The starting design was a nanobody (VHH) against an extradiol ring-cleavage dioxygenase LigAB LigA subunit domain-containing protein from Chloroflexota.

Target: MSVYAIHKLLWLSEEDSEFRARLQSDPEEAMKGFAFTAEEVQALRNGDVHTLHQWGVSNFLMRVMPMHGLFGMTNETYRERIGKESPRLQV

Starting nanobody: QVKLQQSGGGLVQPGGSLRLSCAASESFSRRYFAGWYRQAPGNQRELVATIDSRGNTDYADSVKGRFTISRDNAKNTVYLQMNNLEPGDTAVYYCNLMYLDSRRRAYGYWGQGTQVTVSS

Structure prediction before any mutation:
């Protein structure tokens, strides 16, 4: 499992405002530019920060998700999911 | 293009220490994300430690308290101090650097790899 691609997506969403806007408006299209596995796509799509954390994704990069509303994340859902068993949401 | 030159690996006994270095060939923006990864034979490459341009660090659970990532911005160099090494730390270690250039193009560069071997 490569956390590198997840780190790149999250880092770009913080540092590149054009990429961030694309990720916010059309996340499925934005993810096509990355070599994600189906598991990685599913975890991102569902905002499954618990699983991302278990895979070793940087805590500092994961905060980008609720900060910019990526994948529907809010500060409330982030707090719930990162601190407990993360629900797996199907989209 | 940026090149990352790694150094500092080698053979060490359990309980020993090594310091890995990863020097960038040229200066880059202050907006970056750097890390160390490792790959043992037959395994996938795994994350070891990360550092961002603000100095925030993160570590794999298996290395917390033993490894320290750091950066010398003036030298464009990232370090990994590895203390209390165990045989399970034996791997090829790779540094990675992500940054945006002046045209906002994103780059990810990998070092060439350096072998760390911990054996009695």
């Amino acid at each position: 499992m490569s956390v590198y691609a997840i780190h790149k997506l999250l880092w770009l969403s913080e540092e590149d405002s054009e990429f961030r806007a694309r990720l916010q408006s059309d996340p499925e299209e934005a993810m096509k530019g990355f070599a994600f596995t189906a598991e990685e796509v599913q975890a991102l799509r569902n905002g499954d920060v618990h699983t991302l954390h278990q895979w070793g994704v940087s805590n500092f990069l994961m905060r980008v998700m609720p900060m910019h509303g990526l994948f529907g994340m809010t500060n409330e859902t982030y707090r719930e999911r990162i601190g407990k068993e993360s629900p797996r949401l199907q989209v | 293009q940026v090149k990352l030159q790694q150094s500092g690996g080698g053979l060490v006994q359990p309980g020993g220490s090594l310091r890995l270095s990863c020097a960038a060939s040229e200066s880059f923006s202050r907006r970056y994300f750097a890390g160390w990864y490792r790959q043992a034979p037959g395994n996938q490459r795994e994350l070891v430690a990360t550092i961002d341009s603000r100095g925030n660090t993160d570590y794999a659970d298996s290395v917390k308290g033993r490894f320290t990532i750091s950066r010398d911005n003036a030298k464009n160099t990232v370090y990994l101090q590895m203390n209390n090494l165990e045989p399970g730390d034996t791997a090829v270690y790779y540094c990675n650097l992500m940054y945006l250039d002046s045209r906002r193009r994103a780059y990810g560069y990998w070092g060439q790899g350096t072998q760390v071997t911990v054996s009695s």

All structures and binding effects were computed, and none was measured. Residues are numbered sequentially along each chain, without an antibody numbering scheme.

The nanobody lay along the target's N-terminal helix. Its framework residues Tyr37 and Trp110, with Asn96 of CDR3, surrounded target Tyr4, while Leu47 met target Val3. Binder Phe33, Met98 and Leu100 gathered around target Trp11, and binder Arg31 formed a salt bridge with Glu15. In CDR2, Asn56 and Asp58 reached a second patch, from target Ser58 to Phe60.

## Variant 1: L100K/G108D

The CDR3 pair L100K/G108D was modeled, and it appeared to enhance binding. Lys100 kept the leucine's contacts with target Trp11 and Glu15. Gly108 had only grazed target Tyr4, whereas Asp108 hydrogen-bonded to it and formed a salt bridge with target Lys8. Binder Arg31 also gained a salt bridge with Glu14. The new carboxylate was the likelier source of the improvement, though the pair did not isolate it. This variant became the template.

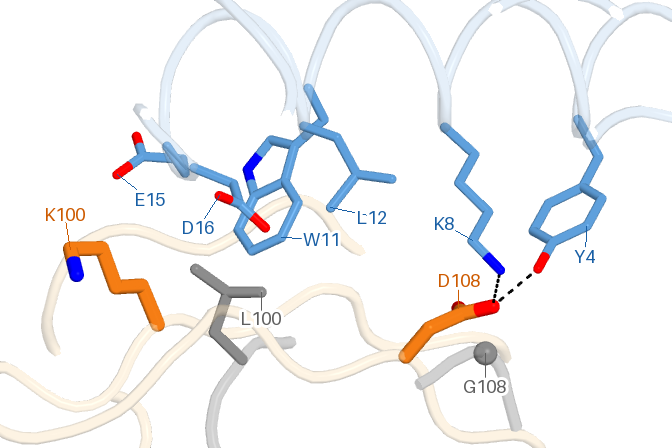
L100K/G108D near target Tyr4, Lys8, Trp11 and Glu15, with old side chains in gray, new ones in orange and target residues in blue. These views use one predicted model apiece and draw its polar contacts as dashes; only those that persist from model to model count as bonds in the text.

## Variant 2: R31L/N96K

R31L/N96K, placed in the template, shifted predicted binding sharply for the worse. The variant could not be positioned reliably on the target, so its contacts were unknown. Leucine in CDR1 could not replace Arg31's salt bridges with target Glu14 and Glu15, and lysine may have brought a long, charged side chain into a confined spot beside target Tyr4. Either could have been responsible.

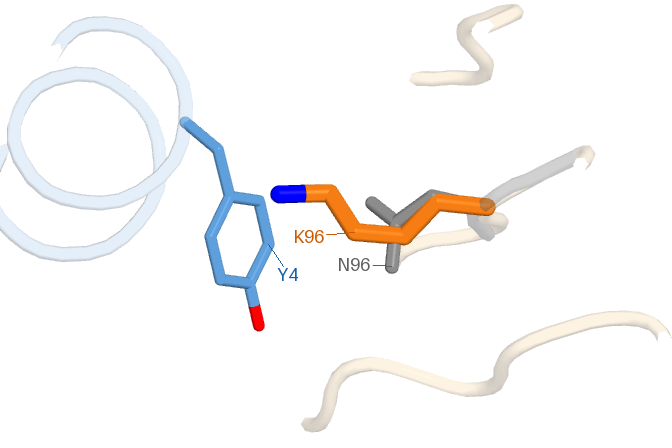
N96K beside target Tyr4, with the variant laid onto the earlier design's pose.

## Variant 3: R31K/N96I

After R31K/N96I, the binder was expected to lose affinity relative to the template. Lys31 retained both salt bridges, and Ile96 rested against target Tyr4 as the asparagine had. Binder Tyr37 and Trp110 even gained hydrogen bonds to target His7 and Tyr4, respectively. The contacts did not explain the loss, and the template was kept.

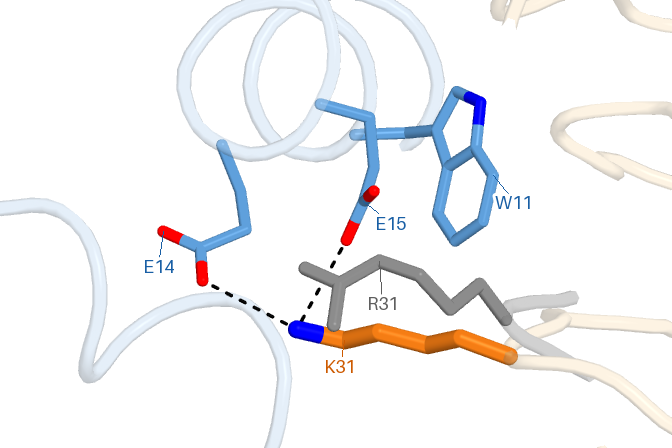
R31K near target Trp11, Glu14 and Glu15.

## Variant 4: Y107F

Computationally, the binder carrying Y107F bound comparably to the template. This CDR3 residue only brushed target Trp11 with or without its hydroxyl, which suggested that the group contributed little. The mutation was not kept.

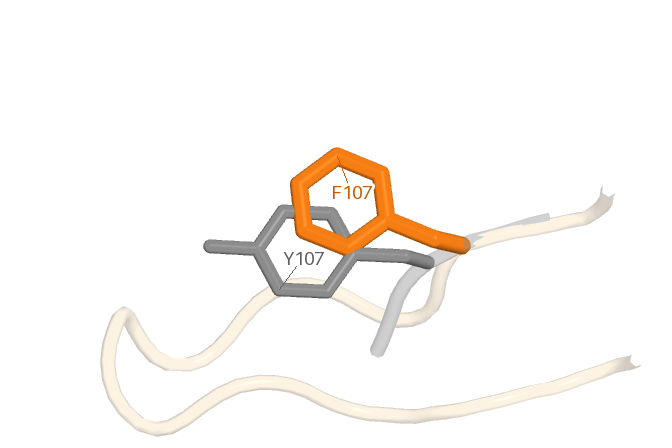
Y107F, with no target residue close enough to be drawn.

## Variant 5: F33L/Y99E

F33L/Y99E gave a predicted gain in affinity. In CDR1, Phe33 had touched target His7, Trp11, Ser58 and Leu61, and the smaller leucine kept only Trp11 and Leu61. Position 99 in CDR3 remained marginal to Trp11.

The pose shifted, letting binder Tyr37 hydrogen-bond to target His7 and Leu47 settle against it, while Met98 lost that contact. Binder Arg31 gave up its Glu14 salt bridge and its packing against Glu15, but gained a hydrogen bond to the Glu15 backbone. A smaller residue 33 may have allowed the framework to seat better, although neither mutation was tested alone. Both entered the template.

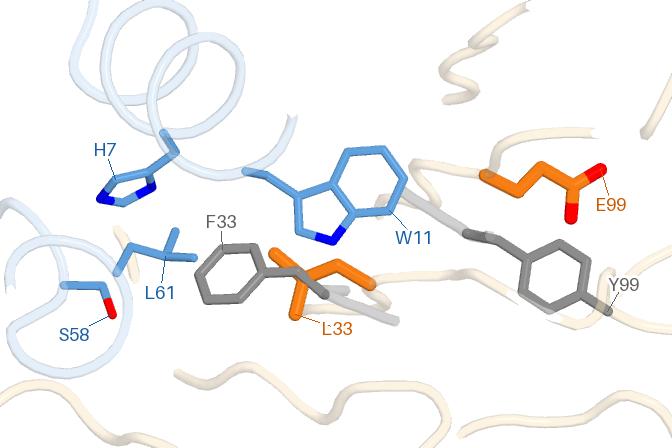
F33L/Y99E with target His7, Trp11, Ser58 and Leu61.

## Variant 6: R31W/N56G

Modeling R31W/N56G indicated greatly impaired binding. Trp31 lay against target Phe60 instead of hydrogen-bonding to the Glu15 backbone. Gly56 lost the asparagine's contact with Phe60 and only skimmed target Arg88. In the altered pose, binder Leu33 left Trp11, and Leu47 left His7 and Ser58 for Val3. The new aromatic contact apparently could not compensate for disturbing both patches.

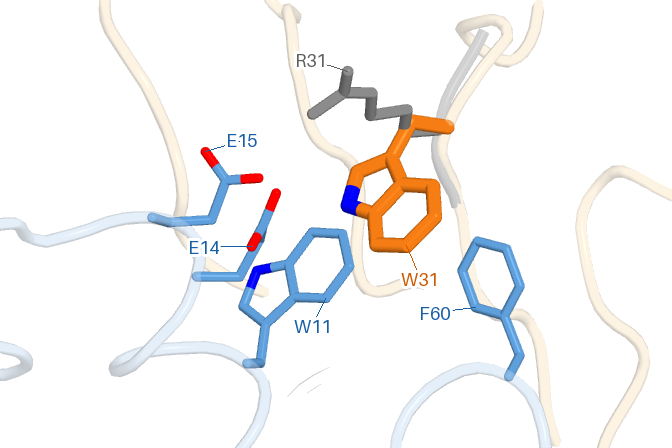
R31W with target Trp11, Glu14, Glu15 and Phe60, with the old binder laid onto the new pose.

## Variant 7: L33V/D58T

Introducing L33V/D58T moved predicted binding strongly in the unfavorable direction. Asp58 had hydrogen-bonded to target Ser58 and to the backbone of Asn59 and Phe60, an arrangement well suited to a carboxylate. Thr58 bonded to the backbone of target Gly56 instead. The shorter Val33 exchanged target Trp11 for Phe60, and as the pose moved, binder Tyr37 and Leu47 lost their hold on His7. Weakening either anchor could have caused the decline.

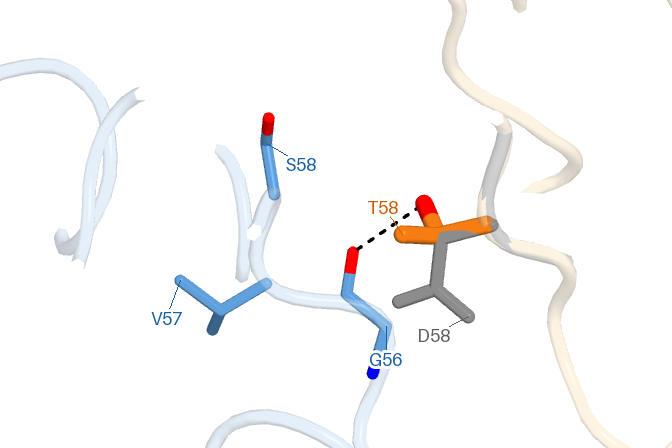
D58T near target Gly56, Val57 and Ser58, with the old binder laid onto the new pose.

## Variant 8: R104S/D108E

With R104S/D108E in CDR3, a large loss of affinity was expected. No dependable binding arrangement emerged. In the template, Arg104 had only skirted target Asp16, Ser17 and Glu18, while Asp108 engaged both Tyr4 and Lys8. Glutamate's extra methylene may have spoiled that fit despite conserving the charge, but removing a positive charge near an acidic patch could also have mattered.

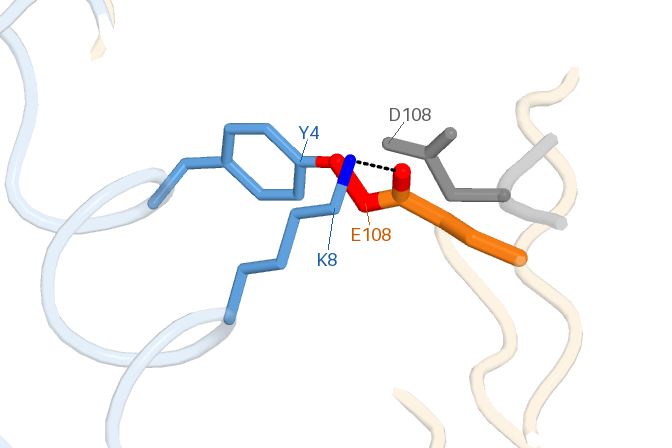
D108E with target Tyr4 and Lys8.

## Variant 9: N96L/R104I

In the calculations, the binder carrying N96L/R104I compared unfavorably with the template. Asn96 by now hydrogen-bonded to target Tyr4, and leucine preserved only the nonpolar contact. Ile104 lay loosely beside target Asp16, with no charge to complement it. Lost polar interactions were a plausible cause, though the share of each mutation was unresolved. The template stayed unchanged.

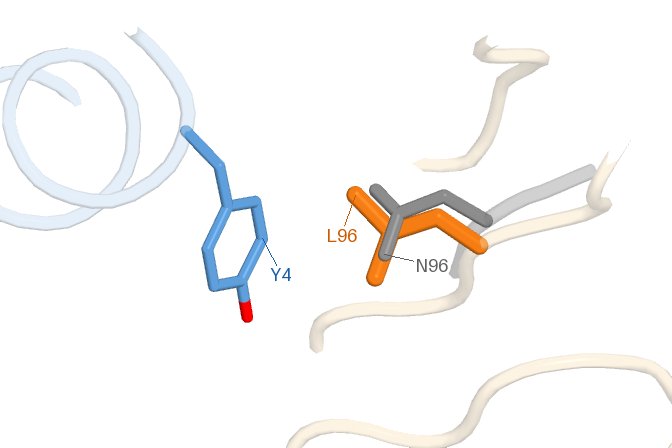
N96L beside target Tyr4.

## Variant 10: K100L

K100L, a return to the starting residue, brought a predicted affinity gain. Leucine touched the same target residues as lysine: Trp11, Glu15 and Asp16. Binder Arg104 gained a salt bridge with Asp16, while Leu33 lost contact with Leu61. Lysine had formed no salt bridge despite its acidic neighbors, so a nonpolar side chain probably suited the tryptophan better. This also pointed to G108D as the useful half of variant 1. Leu100 was carried forward.

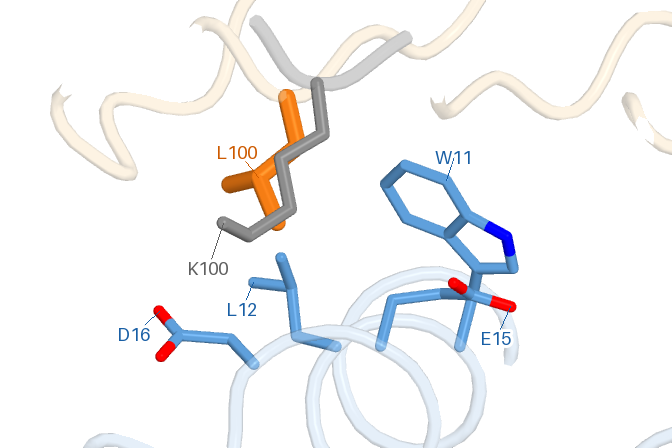
K100L with target Trp11, Leu12, Glu15 and Asp16.

## Variant 11: R54G/L100Y

When R54G/L100Y was modeled, binding appeared severely impaired. Arg54 in CDR2 had formed a salt bridge with target Glu15, and glycine made no stable contact. Tyr100 kept Trp11 and Asp16 but lost Glu15, and binder Arg104's salt bridge with Asp16 disappeared. Although binder Arg31 regained some contact with Glu15, losing two charge pairs at the helix's acidic end probably outweighed it.

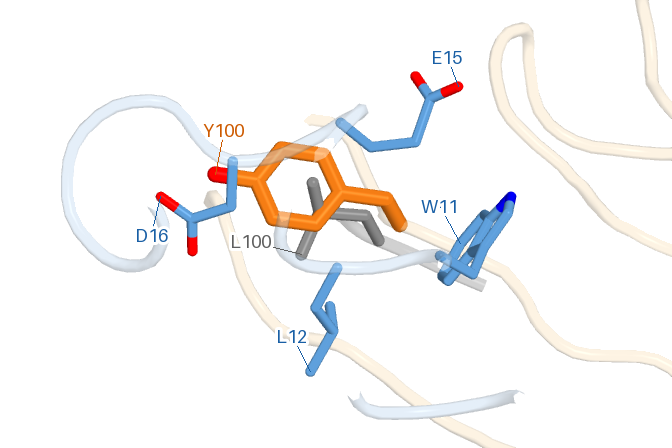
L100Y with target Trp11, Leu12, Glu15 and Asp16.

## Variant 12: A106L

Adding A106L to the template left predicted binding about where it was. The CDR3 alanine had touched target Leu12, and leucine reached Trp11 instead. This looked like an even exchange of hydrophobic contacts, and the template kept alanine.

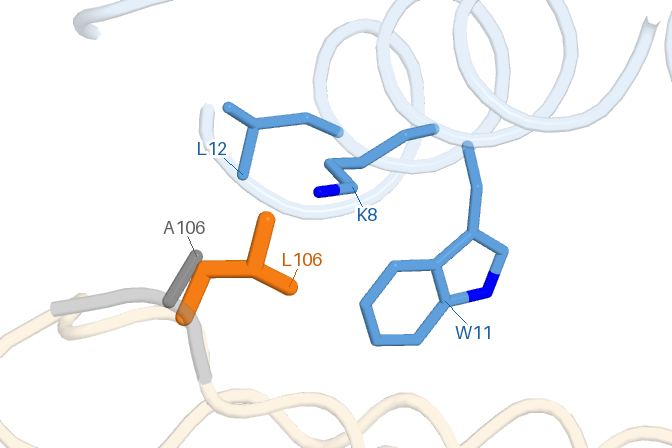
A106L near target Lys8, Trp11 and Leu12.

## Variant 13: D52N/A106L

After D52N/A106L, affinity was expected to match the template's. Position 52 in CDR2 made only glancing contact with target Phe60, whether charged or neutral. Leu106 moved from target Leu12 to Lys8 and Trp11, while binder Leu100 picked up Leu12 and released Asp16. The contacts seemed merely redistributed, and neither mutation was retained.

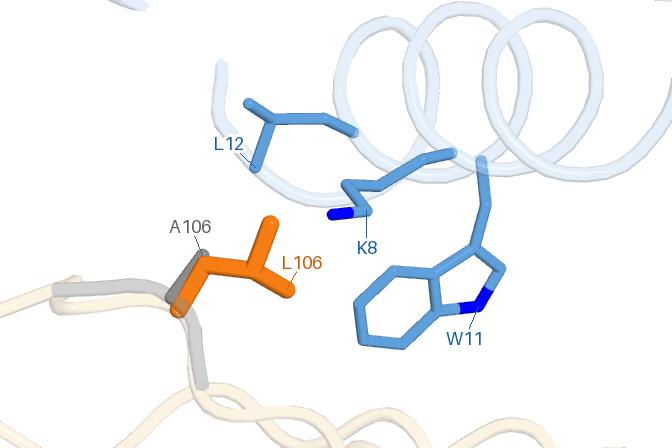
A106L of the D52N/A106L variant, with target Lys8, Trp11 and Leu12.

## Variant 14: Y32W

The computed binding of the Y32W variant was similar to the template's. The larger CDR1 ring remained at the fringe of target Trp11, so its added surface probably went unused. Binder Leu33 regained contact with target Leu61, but the mutation was not adopted.

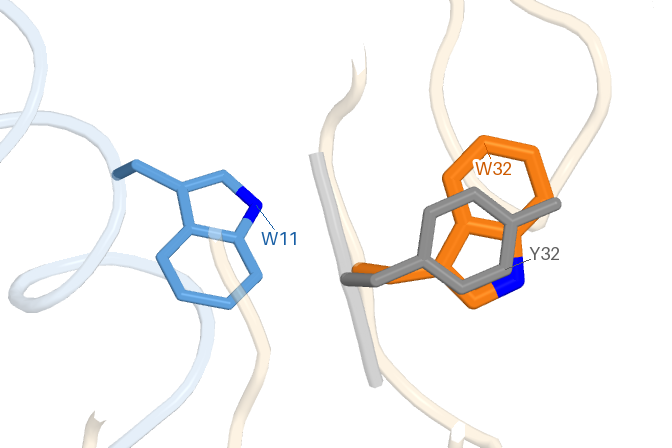
Y32W near target Trp11.

## Variant 15: Y32W/A106L

Y32W/A106L yielded predicted parity in affinity. Trp32 again only grazed target Trp11, Leu106 traded Leu12 for Trp11, and binder Leu100 picked up Leu12. Two individually neutral enlargements showed no sign of cooperating, and the template stood.

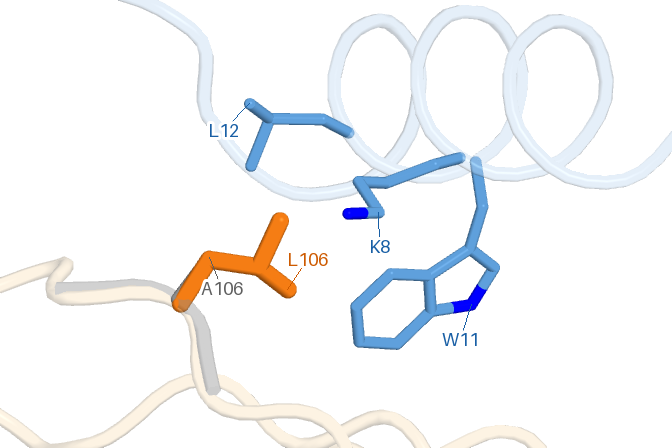
A106L of the Y32W/A106L variant, with target Lys8, Trp11 and Leu12.

## Variant 16: D58E/L100F

In the model, D58E/L100F appeared to weaken binding. Glu58 hydrogen-bonded to target His53, abandoning the aspartate's network from Ser58 to Phe60. The pose shifted, and Phe100 spread across target Trp11, Glu14, Glu15, Phe60 and Leu61. Binder Leu33 lost Trp11, while Arg31 and framework Gln44 lost hydrogen bonds to the backbones of target Glu15 and Met1, respectively. The broader aromatic contact seemed insufficient to replace those interactions, though either mutation could have moved the binder.

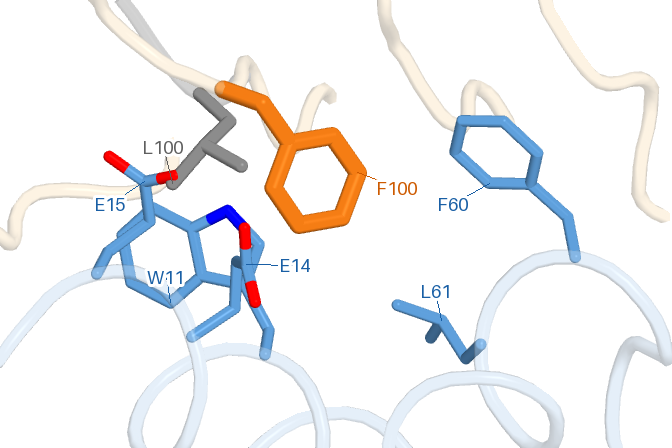
L100F with target Trp11, Glu14, Glu15, Phe60 and Leu61, with the old binder laid onto the new pose.

## Variant 17: R103G/A106L

Placing R103G/A106L in the template did little to predicted binding. Neither arginine nor glycine at CDR3 position 103 held a lasting target contact, which probably explained why the side chain was dispensable. Leu106 again met target Lys8 and Trp11 in place of Leu12. The pair was not carried forward.

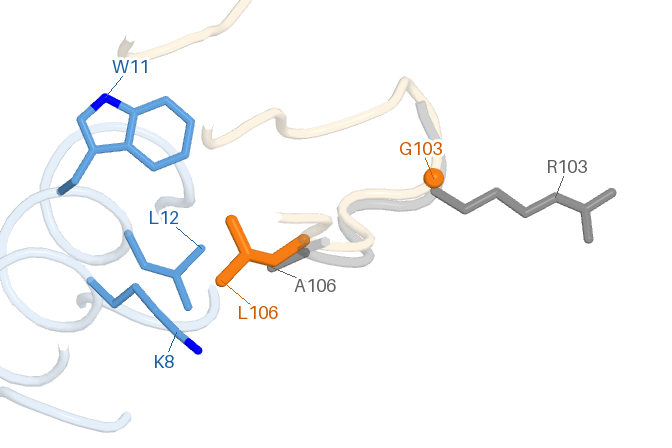
R103G/A106L with target Lys8, Trp11 and Leu12.

## Variant 18: Y32W/D52N

With Y32W/D52N, affinity was expected to stay level with the template's. Trp32 and Asn52 remained peripheral to target Trp11 and Phe60, respectively. Binder Leu33 again reached target Leu61 without evident benefit, and the template was unchanged.

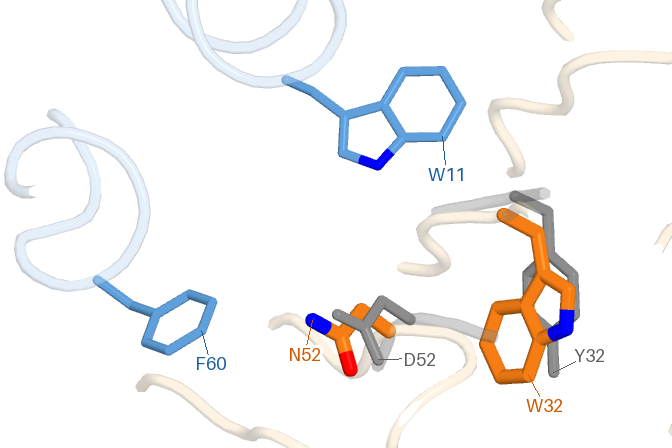
Y32W/D52N near target Trp11 and Phe60.

## The resulting design and the target's preferences

The best design was variant 10, which differed from the start by F33L/Y99E/G108D. It was predicted to bind far better than the starting nanobody, with a confidently modeled interface.

Final nanobody: QVKLQQSGGGLVQPGGSLRLSCAASESFSRRYLAGWYRQAPGNQRELVATIDSRGNTDYADSVKGRFTISRDNAKNTVYLQMNNLEPGDTAVYYCNLMELDSRRRAYDYWGQGTQVTVSS

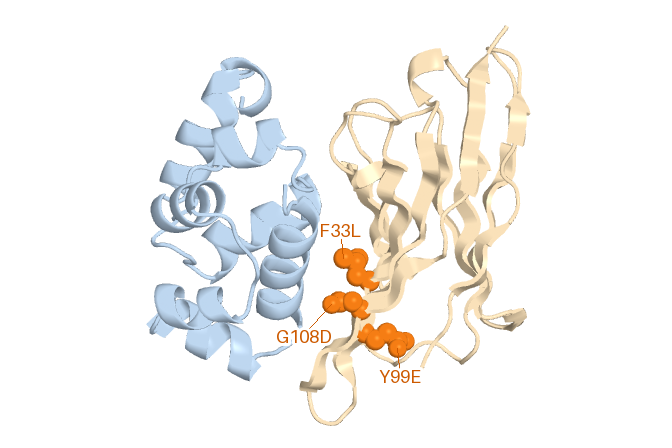
The final complex, with the target in pale blue, the binder in pale orange and side chains that differ from the start as orange spheres.

The predictions favored medium-sized hydrophobic side chains around target Trp11, supplied by binder Leu33, Met98 and Leu100. The clearest single result was leucine over lysine at position 100. Toward the start of the helix, they favored Asp108 bridging target Tyr4 and Lys8, a small polar Asn96 hydrogen-bonding to Tyr4, and framework Tyr37, Leu47 and Trp110 covering Tyr4 and His7. At the acidic end, the preferred design set Arg31 and Arg54 against target Glu15 and Arg104 against Asp16. On the second patch, it used Asn56 against target Phe60 and a short carboxylate, Asp58, to hold target Ser58 and the adjoining backbone.

The predictions argued against lengthening Asp58 or Asp108, replacing Asn96 or those arginines, shortening residue 33 to valine, or placing an aromatic ring at position 100. Each of these was tested only alongside another mutation, so the individual cautions remained inferences. The substitutions tried at binder positions 32, 52, 103, 106 and 107 were tolerated but offered no predicted gain.